# Interface substitutions in an antibody Fv designed against a Brevundimonas response regulator

Target sequence: MAVADLDEEDRPALTPRERDVVRWTAQGLTTRDMGALMGISPHTVGEHLKNIRRKLGTQNSAHTIAVAYRCGELTID

Starting Fv: VH: DVQLQESGPGLVKPSQSLSLTCSVTGYSITSGHHWSWIRQFPGNKLEWMGYISSRGRTRFNPSLKSRFSITRDTSKNQFFLKLNSVTTEDTATYYCTRLRQYTLPFDFWGQGTSVTVSS VL: DIQLTQTTSSLSASLGDRVTISCRASQDVHNFLNWYQQKPDGTVKLLIYYASILQSGVPSRFTASGSGRDYSLAISNLEQEDIATYFCQQDFMYPFTFGGGTKLEIK

This is the structural model for those sequences.
Amino acid sequence: MAVADLDEEDRPALTPRERDVVRWTAQGLTTRDMGALMGISPHTVGEHLKNIRRKLGTQNSAHTIAVAYRCGELTID
Amino acid sequence: DVQLQESGPGLVKPSQSLSLTCSVTGYSITSGHHWSWIRQFPGNKLEWMGYISSRGRTRFNPSLKSRFSITRDTSKNQFFLKLNSVTTEDTATYYCTRLRQYTLPFDFWGQGTSVTVSS
Amino acid sequence: DIQLTQTTSSLSASLGDRVTISCRASQDVHNFLNWYQQKPDGTVKLLIYYASILQSGVPSRFTASGSGRDYSLAISNLEQEDIATYFCQQDFMYPFTFGGGTKLEIK
């Protein structure tokens, strides 16, 4: 296997909602957009984003997206 | 604070096995991350050898051709390197390191232990 | 395997200078590029990960940048404690590989 990835059982414990937030962030959606999709405030979406960064050990959205692809939380269609 | 410390013999004869221990304090090796061995040859070249995950699974640098194993003792919070059939080309400083899961930098290193393979 | 080349094997600079150390990968590593400092006594410390993110506890006079195949580490306002060898390392593909190192000396 060429690209550094993780086995499924080693992947981060992201909740289903956290996976959705990562996917939508990668697609360019704003916190307002995601809040509308989820039926919650943009502030609450921001709290999801903070939790995602803590779980992955990432510092920003670009790093989070890159790591999510490596961990199998996001896939290229 | 997370600390890693290597221990083991500094001199090994050709064809014998090299066995090293990494003792970890300040973090449980079962709580996360990957626990890795890196060696540095004379002349400064660094080579990642492999790791054991927090769940006990291993991944190895394929260039080393199954000459070695990485194991652990979770009750002592230690992990081990055994390298078989050593030659003088295995003379190096050996480091144990923590590889952060997901982001993958080596964020904590032991101080290194020098191993010479000589008759 | 991805080869990392640090073409400058050693460099000499004065206290207070700014220096730049380069690293070129044999293929695109997509910013999965880290920097380490190895002191003369052999101790190693992570400085930078993911091309430009400063590790906690590392002085802000260390900065890094790059993309694709070309990456660099810059050290501003050089101090005596910066005498070390600096290594780049990629974690884009297994096996993880390191550059050959750049030794920094203070005149």
């Amino acid at each position: 296997m060429a690209v550094a990835d993780l086995d499924e059982e080693d992947r981060p414990a992201l909740t289903p909602r956290e996976r959705d937030v990562v996917r939508w962030t990668a697609q360019g959606l704003t916190t307002r957009d995601m809040g509308a999709l989820m039926g919650i405030s943009p502030h609450t979406v921001g709290e999801h984003l903070k939790n995602i960064r803590r779980k992955l050990g990432t510092q920003n959205s670009a790093h989070t997206i890159a790591v999510a692809y490596r961990c199998g939380e996001l896939t290229i269609d | 604070d997370v600390q890693l410390q290597e221990s083991g013999p500094g001199l090994v004869k050709p064809s014998q096995s090299l066995s090293l221990t990494c003792s970890v304090t300040g973090y449980s090796i079962t709580s996360g991350h990957h626990w890795s061995w890196i060696r540095q040859f004379p002349g400064n070249k660094l080579e990642w050898m492999g790791y054991i995950s927090s769940r006990g699974r291993t991944r190895f640098n394929p260039s080393l051709k199954s000459r070695f194993s990485i194991t652990r003792d979770t009750s002592k919070n230690q992990f081990f390197l055994k390298l078989n059939s050593v030659t003088t080309e295995d003379t190096a400083t050996y480091y144990c390191t923590r590889l952060r899961q997901y982001t993958l930098p080596f964020d904590f290193w032991g101080q290194g232990t020098s191993v010479t393979v000589s008759s | 395997d991805i080869q990392l080349t640090q073409t400058t094997s050693s460099l000499s600079a004065s206290l207070g200078d700014r220096v730049t150390i380069s690293c070129r990968a044999s293929q695109d590593v997509h910013n999965f590029l880290n920097w380490y400092q190895q002191k003369p006594d052999g101790t190693v410390k992570l400085l930078i990960y993911y091309a430009s993110i400063l590790q906690s506890g590392v002085p802000s006079r260390f900065t890094a940048s790059g993309s694709g195949r070309d990456y660099s580490l810059a050290i501003s306002n050089l101090e005596q404690e910066d005498i070390a060898t600096y290594f780049c390392q990629q974690d884009f593909m297994y096996p993880f590989t390191f550059g050959g190192g750049t030794k920094l000396e203070i005149k």

The target is a response regulator transcription factor from Brevundimonas, possibly a single domain of it. The site combines its N-terminal segment, nonpolar from Met1 to Ala4 and rich in acidic residues from Asp5 to Asp10, with a partly helical surface running from Lys55 to Arg70. In the starting design, CDR-L3 lies along the N-terminus, CDR-H2 faces the acidic stretch, and CDR-H3 joins the light chain around target Arg70.

Antibody residues are labelled heavy or light and numbered sequentially along each chain. All structures and changes in binding described here come from computation, not from measurement.

## 1. Heavy serine 53 to asparagine, heavy glutamine 101 to lysine

This variant is predicted to bind more tightly than the starting design and becomes the baseline. Heavy Ser53 and Gln101 only graze the target, whereas Asn53 hydrogen-bonds to target Asp7 and Glu9, and Lys101 rests against target Asp10. Heavy Tyr51 also gains a hydrogen bond to Asp7, although heavy Arg57 loses its salt bridge there. Hydrogen-bond donors and positive charge plausibly suit this acidic stretch, but the two contributions cannot be separated.

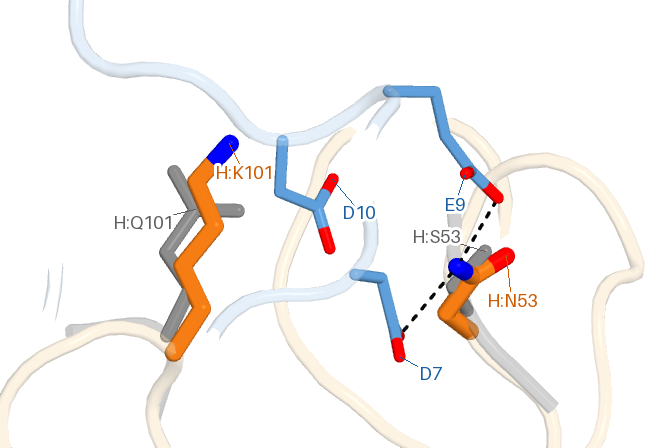
Heavy serine 53 to asparagine and glutamine 101 to lysine, with old side chains gray, new ones orange, and target Asp7, Glu9 and Asp10 blue. Only one of the repeated predictions is pictured each time, with dashes for its possible hydrogen bonds; the description keeps to bonds found in a majority of the models.

## 2. Light methionine 93 to phenylalanine

The predicted effect is positive, and the substitution is carried forward. Light Met93 touches target Ala2, while the phenyl ring lies against Met1 and Val3. Light Tyr94 also recovers a backbone hydrogen bond with target Ala2 that was lost in variant 1. The broader side chain probably gives the nonpolar N-terminus a better surface to settle on.

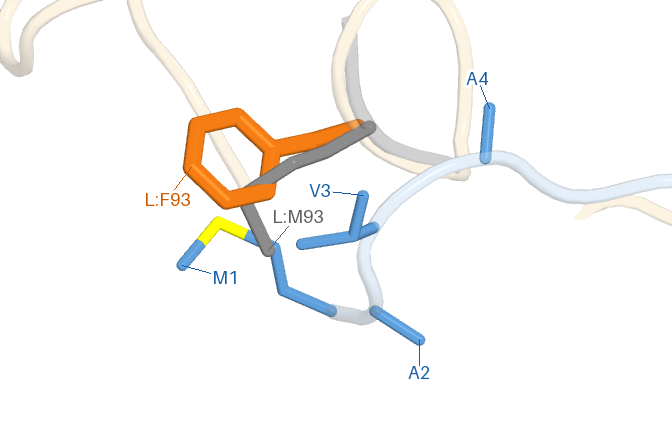
Light methionine 93 to phenylalanine, beside target Met1 to Ala4.

## 3. Heavy asparagine 53 to tyrosine, light phenylalanine 32 to methionine

The pair is expected to reduce affinity sharply and is not kept. Heavy Tyr53 still hydrogen-bonds to target Asp7 but no longer to Glu9, and heavy Tyr51 loses its hold on Asp7. Light Met32 touches target Ala66 and Arg70, as the ring did. Added bulk in CDR-H2, a lost aromatic face in CDR-L1, or both could be responsible.

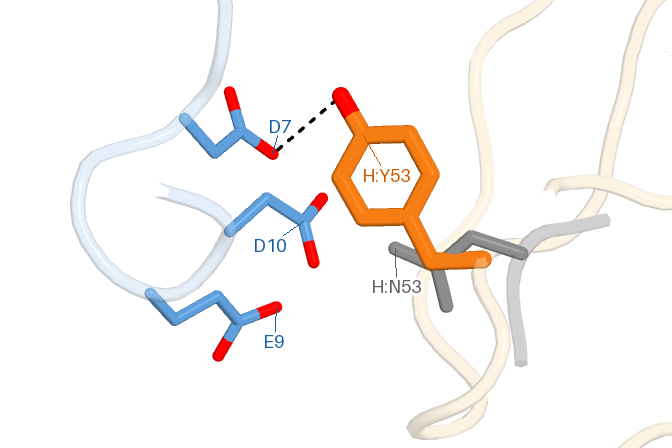
Heavy asparagine 53 to tyrosine, with target Asp7, Glu9 and Asp10.

## 4. Light aspartate 91 to glutamate

This variant is predicted to bind more weakly, so the baseline stands. Either residue makes a salt bridge and a backbone hydrogen bond to target Arg70, and the contacts do not explain the difference.

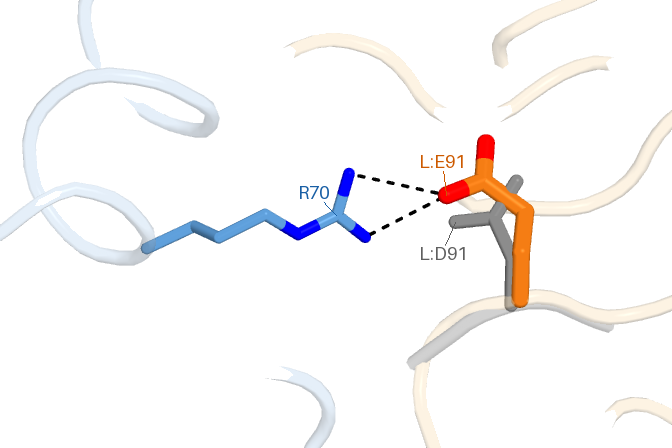
Light aspartate 91 to glutamate, beside target Arg70.

## 5. Heavy tyrosine 102 to leucine

The predicted effect is negative, and tyrosine stays. Leucine preserves the contacts with target Leu6, Pro12, Leu56 and Cys71 and the backbone hydrogen bond to Arg70. It no longer touches target Asp10 or hydrogen-bonds to that residue's backbone. A smaller aliphatic group seems to fill this partly polar pocket less well.

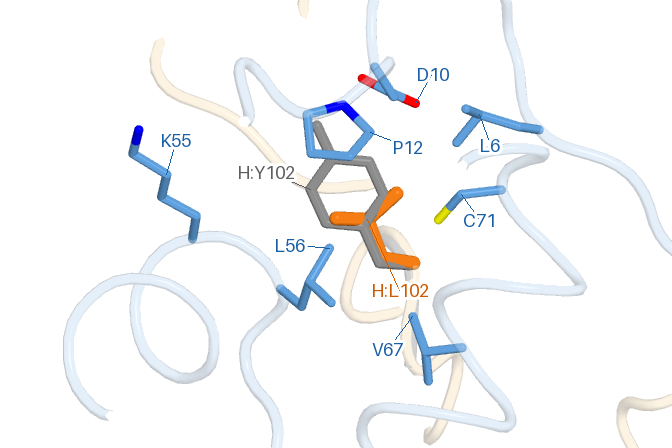
Heavy tyrosine 102 to leucine, among target Leu6, Asp10, Pro12, Leu56 and Cys71.

## 6. Light phenylalanines 32 and 93 to aspartate

Together these substitutions are expected to reduce affinity greatly, and neither is retained. In the baseline, light Phe32 covers target Ala66 and Arg70, and light Phe93 covers target Met1 and Val3. The variant cannot be placed reliably on the target, so its contacts are unknown. Carboxylates are likely poor replacements for rings against these largely nonpolar surfaces.

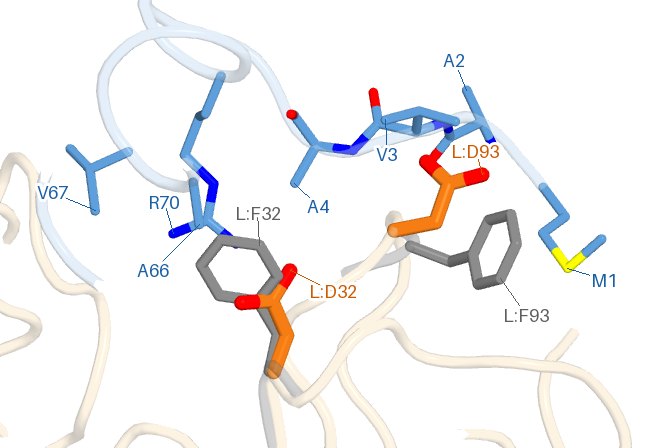
Light phenylalanines 32 and 93 to aspartate, overlaid on the baseline pose, with target Met1 to Ala4, Ala66, Val67 and Arg70.

## 7. Heavy arginine 55 to histidine, heavy tyrosine 102 to glutamine

The variant is predicted to bind much more weakly and is set aside. Heavy His55 stays against target Glu9. Heavy Gln102 keeps the hydrogen bonds to target Asp10 and Arg70 but gives up the packing against Leu6, Pro12, Leu56 and Cys71. This suggests that hydrogen bonds cannot replace nonpolar contact here, although the histidine may contribute to the loss.

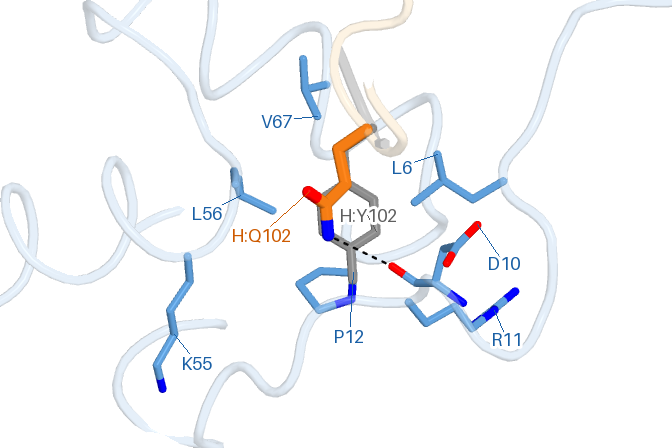
Heavy tyrosine 102 to glutamine, among target Leu6, Asp10, Pro12 and Leu56.

## 8. Heavy histidine 34 to lysine, heavy lysine 101 to tyrosine

The predicted effect of the pair is negative, leaving the baseline unchanged. Heavy Lys34 forms salt bridges with target Asp7 and Asp10, which histidine scarcely reaches. Heavy Tyr101, however, only brushes target Leu6 and Asp10, where lysine sat against Asp10. The new salt bridges may not repay the loss of that lysine, or may carry a desolvation cost of their own.

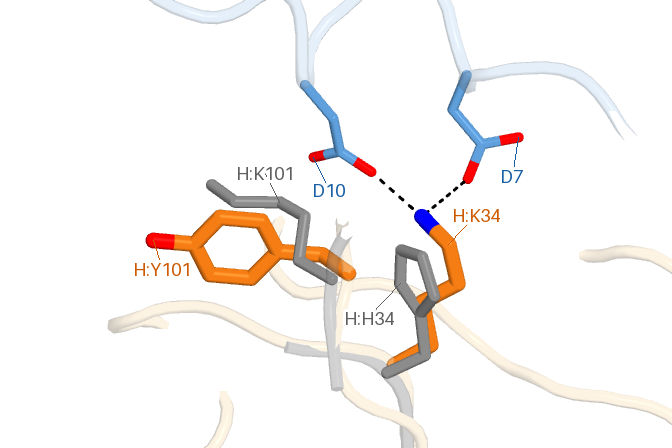
Heavy histidine 34 to lysine and lysine 101 to tyrosine, with target Asp7 and Asp10.

## 9. Light tyrosine 50 to phenylalanine, light phenylalanine 92 to methionine

These substitutions are expected to enhance affinity, and both enter the baseline. Light Phe50 adds target Ala62 to the existing contacts with His63 and Ala66. Light Met92 still touches target Val3, keeps its backbone hydrogen bond with Ala4, and now reaches Arg70. Elsewhere, heavy Lys101 gains a salt bridge with target Asp10 as heavy Tyr102 lets go of that residue, and heavy Arg59 loses a salt bridge with target Asp5. Closer nonpolar fit may explain the gain, but neither substitution is tested alone.

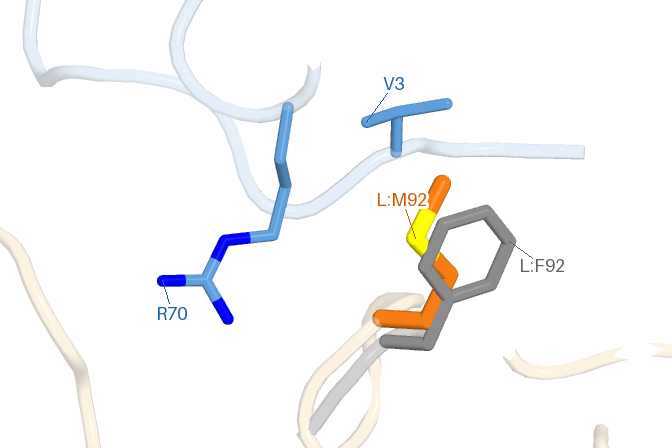
Light phenylalanine 92 to methionine, with target Val3 and Arg70.

## 10. Heavy tyrosine 102 to tryptophan

The predicted effect is strongly negative, so tyrosine remains. Tryptophan trades target Ala13 for Asp10, Arg11 and Pro12 and hydrogen-bonds to the backbone of Lys55. Meanwhile, light Tyr49 loses its hydrogen bond to target Gln59, and light Met92 leaves target Arg70. The larger ring may gain local contact at the expense of fit elsewhere.

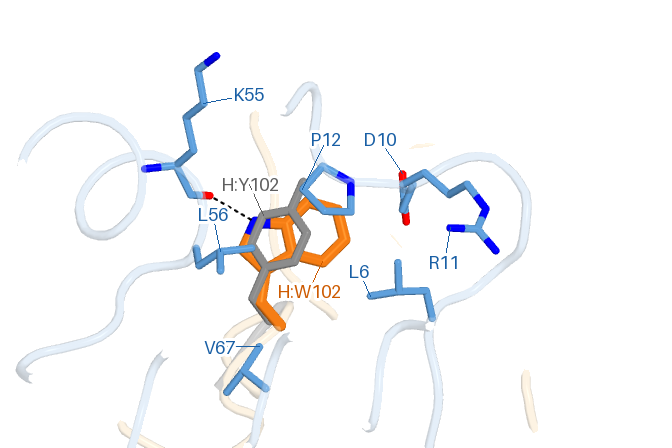
Heavy tyrosine 102 to tryptophan, among target Leu6, Asp10, Arg11, Pro12, Lys55 and Leu56.

## 11. Heavy asparagine 53 to serine, light phenylalanine 93 to methionine

Restoring these starting residues is expected to reduce affinity substantially, and the baseline holds. Heavy Ser53 makes no lasting contact, so the hydrogen bonds to target Asp7 and Glu9 disappear, along with that from heavy Tyr51 to Asp7. Light Met93 retains target Ala2 but releases Met1 and Val3. The result agrees with variants 1 and 2.

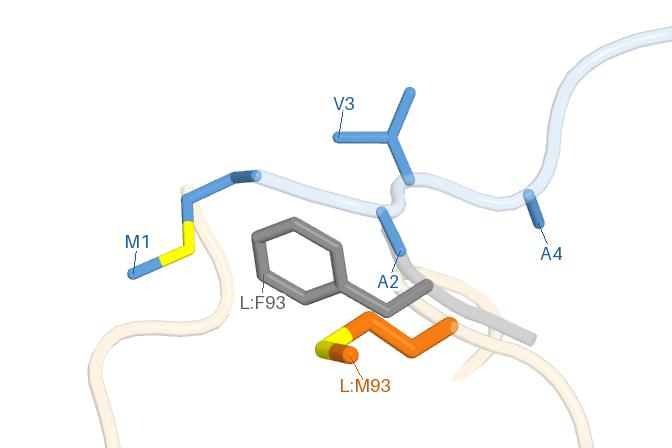
Light phenylalanine 93 to methionine, beside target Met1 to Ala4.

## 12. Heavy asparagine 53 to arginine

The arginine variant is predicted to bind more weakly and is dropped. Salt bridges with target Asp7 and Asp10 replace the hydrogen bonds to Asp7 and Glu9, while heavy Tyr51 and Arg59 both lose their bonds to Asp7. Despite its complementary charge, the long side chain appears to compete with its neighbours.

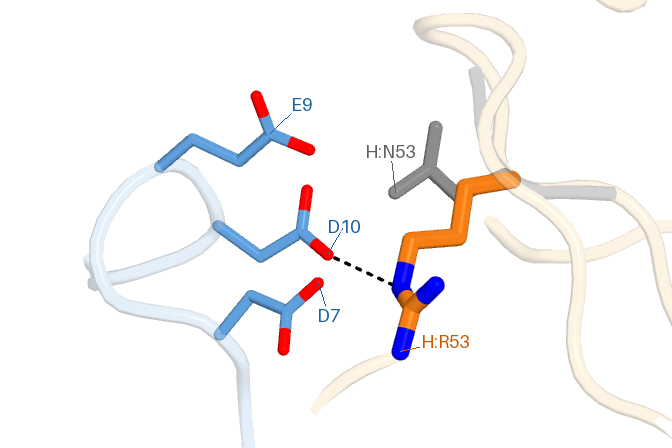
Heavy asparagine 53 to arginine, with target Asp7, Glu9 and Asp10.

## 13. Heavy arginine 55 to glycine

The predicted effect is roughly neutral, and the baseline keeps arginine. Heavy Arg55 leans on target Glu9, which glycine hardly touches, so that contact seems to contribute little. By inference, the loss in variant 7 more likely arises at heavy position 102.

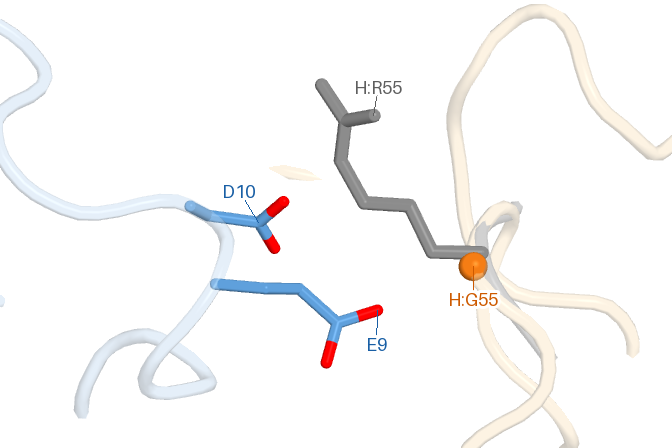
Heavy arginine 55 to glycine, near target Glu9 and Asp10.

## 14. Heavy tyrosine 102 to phenylalanine, light aspartate 91 to isoleucine

This pair is expected to reduce affinity and is not adopted. Heavy Phe102 remains against target Leu6 and Leu56, but light Ile91 loses the salt bridge and backbone hydrogen bond to target Arg70. Heavy Thr103 also loses its bond to Arg70, and heavy Lys101 parts from target Asp10. Disruption around Arg70 is a plausible cause, though the missing tyrosine hydroxyl may matter too.

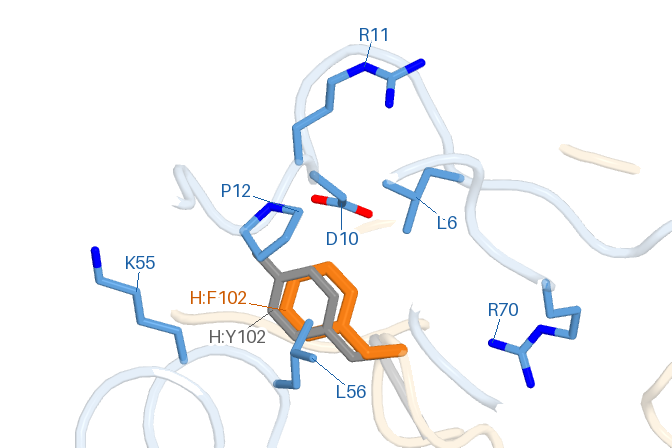
Heavy tyrosine 102 to phenylalanine, among target Leu6, Asp10, Pro12, Leu56 and Arg70.

## 15. Light phenylalanine 50 to glutamate, light tyrosine 94 to phenylalanine

Much weaker binding is predicted, and the variant is discarded. In the baseline, light Phe50 lies on target Ala62, His63 and Ala66, while light Tyr94 touches target Ala4 and shares a backbone hydrogen bond with Ala2. No dependable model of the new complex emerges. Placing a charge against the alanines is the more drastic chemical change, but its effect is not isolated.

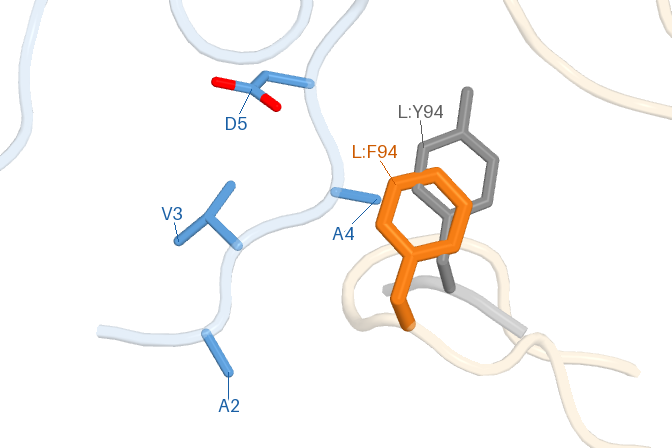
Light tyrosine 94 to phenylalanine, beside target Ala2 to Asp5.

## 16. Light aspartate 91 to asparagine

Predicted affinity is essentially unchanged, and aspartate is retained. Asparagine loses the salt bridge with target Arg70 but preserves the backbone hydrogen bond, and heavy Arg59 gains a salt bridge with target Asp5. Taken with the glutamate and isoleucine variants, this suggests that a short polar side chain matters more here than charge.

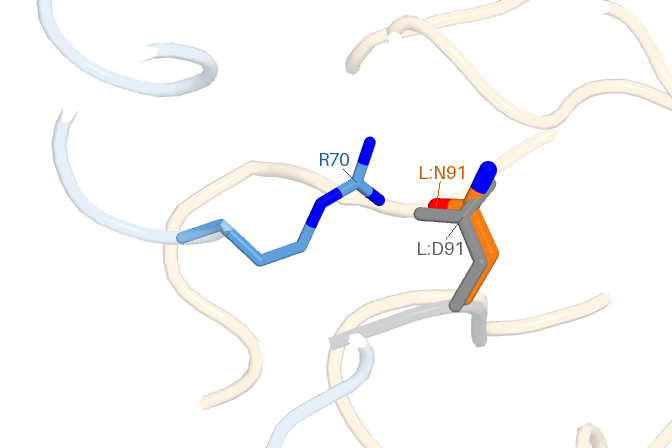
Light aspartate 91 to asparagine, beside target Arg70.

## 17. Light phenylalanine 32 to isoleucine

The predicted effect is large and negative, so phenylalanine stays. The ring spans target Ala66, Val67 and Arg70, whereas isoleucine finds no stable contact. The bonds from heavy Thr103 to target Arg70 and from heavy Lys101 to target Asp10 also disappear. Hydrophobicity alone seems insufficient without the ring's reach and flat face.

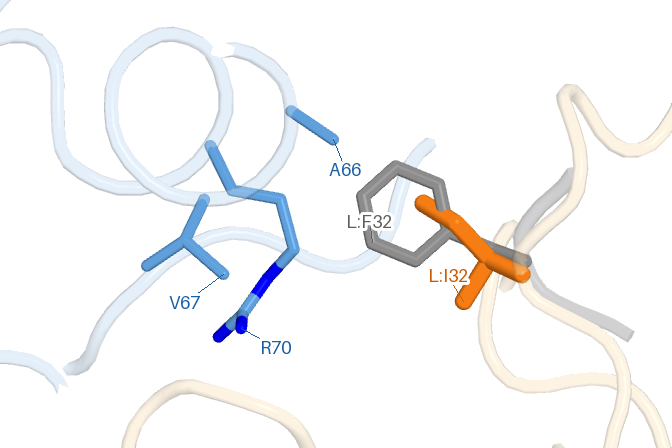
Light phenylalanine 32 to isoleucine, with target Ala66, Val67 and Arg70.

## 18. Heavy asparagine 53 to lysine

Lysine is expected to reduce affinity and is not carried forward. It forms salt bridges with target Asp7, Glu9 and Asp10, yet heavy Tyr51 separates from Asp7 and heavy Arg55 from Glu9. Every variant that replaces heavy Asn53 loses the Tyr51 hydrogen bond, which suggests that asparagine helps partly by supporting its neighbour.

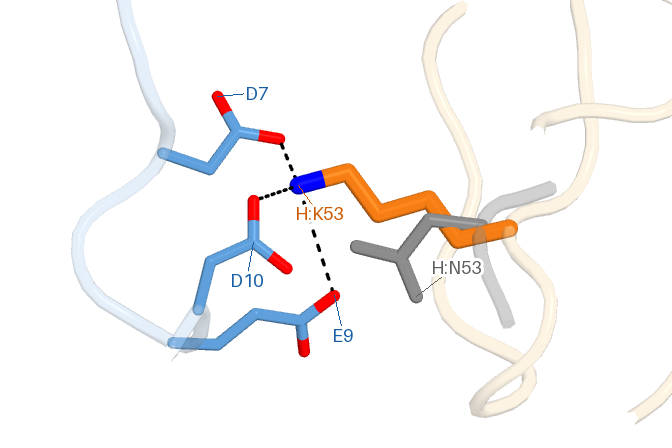
Heavy asparagine 53 to lysine, with target Asp7, Glu9 and Asp10.

## Final design and the target's preferences

The best design is variant 9, which is predicted to bind far more tightly than the starting Fv, through a confidently modelled interface. It carries the new residues heavy Asn53 and Lys101 and light Phe50, Met92 and Phe93.

Final Fv: VH: DVQLQESGPGLVKPSQSLSLTCSVTGYSITSGHHWSWIRQFPGNKLEWMGYINSRGRTRFNPSLKSRFSITRDTSKNQFFLKLNSVTTEDTATYYCTRLRKYTLPFDFWGQGTSVTVSS VL: DIQLTQTTSSLSASLGDRVTISCRASQDVHNFLNWYQQKPDGTVKLLIYFASILQSGVPSRFTASGSGRDYSLAISNLEQEDIATYFCQQDMFYPFTFGGGTKLEIK

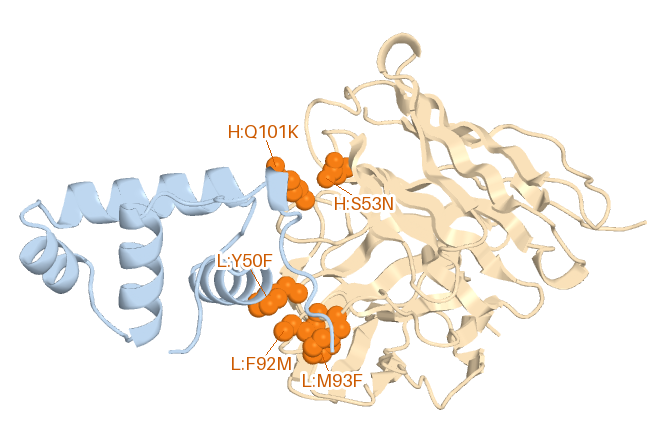
The final complex, with the target pale blue, the Fv pale orange, and side chains that differ from the start as orange spheres.

At the centre of the site, the predictions favor an aromatic ring at light 32, against target Ala66, Val67 and Arg70, and a short polar residue, aspartate or asparagine, at light 91 beside Arg70. They favor tyrosine at heavy 102, against target Leu6 and Leu56, over both the smaller leucine and the larger tryptophan.

On the nonpolar surfaces, they favor phenylalanine at light 93 over target Met1 to Val3 and, as a pair, light Phe50 and Met92. Along the acidic stretch, they favor asparagine at heavy 53, alongside heavy Tyr51 and Lys101, while heavy 55 tolerates losing its side chain.

The predictions disfavor carboxylates in place of the light chain's contacting rings, though these appear only in paired substitutions. They also disfavor long or bulky side chains, such as arginine or lysine at heavy 53, that gain contacts of their own while costing their neighbours theirs.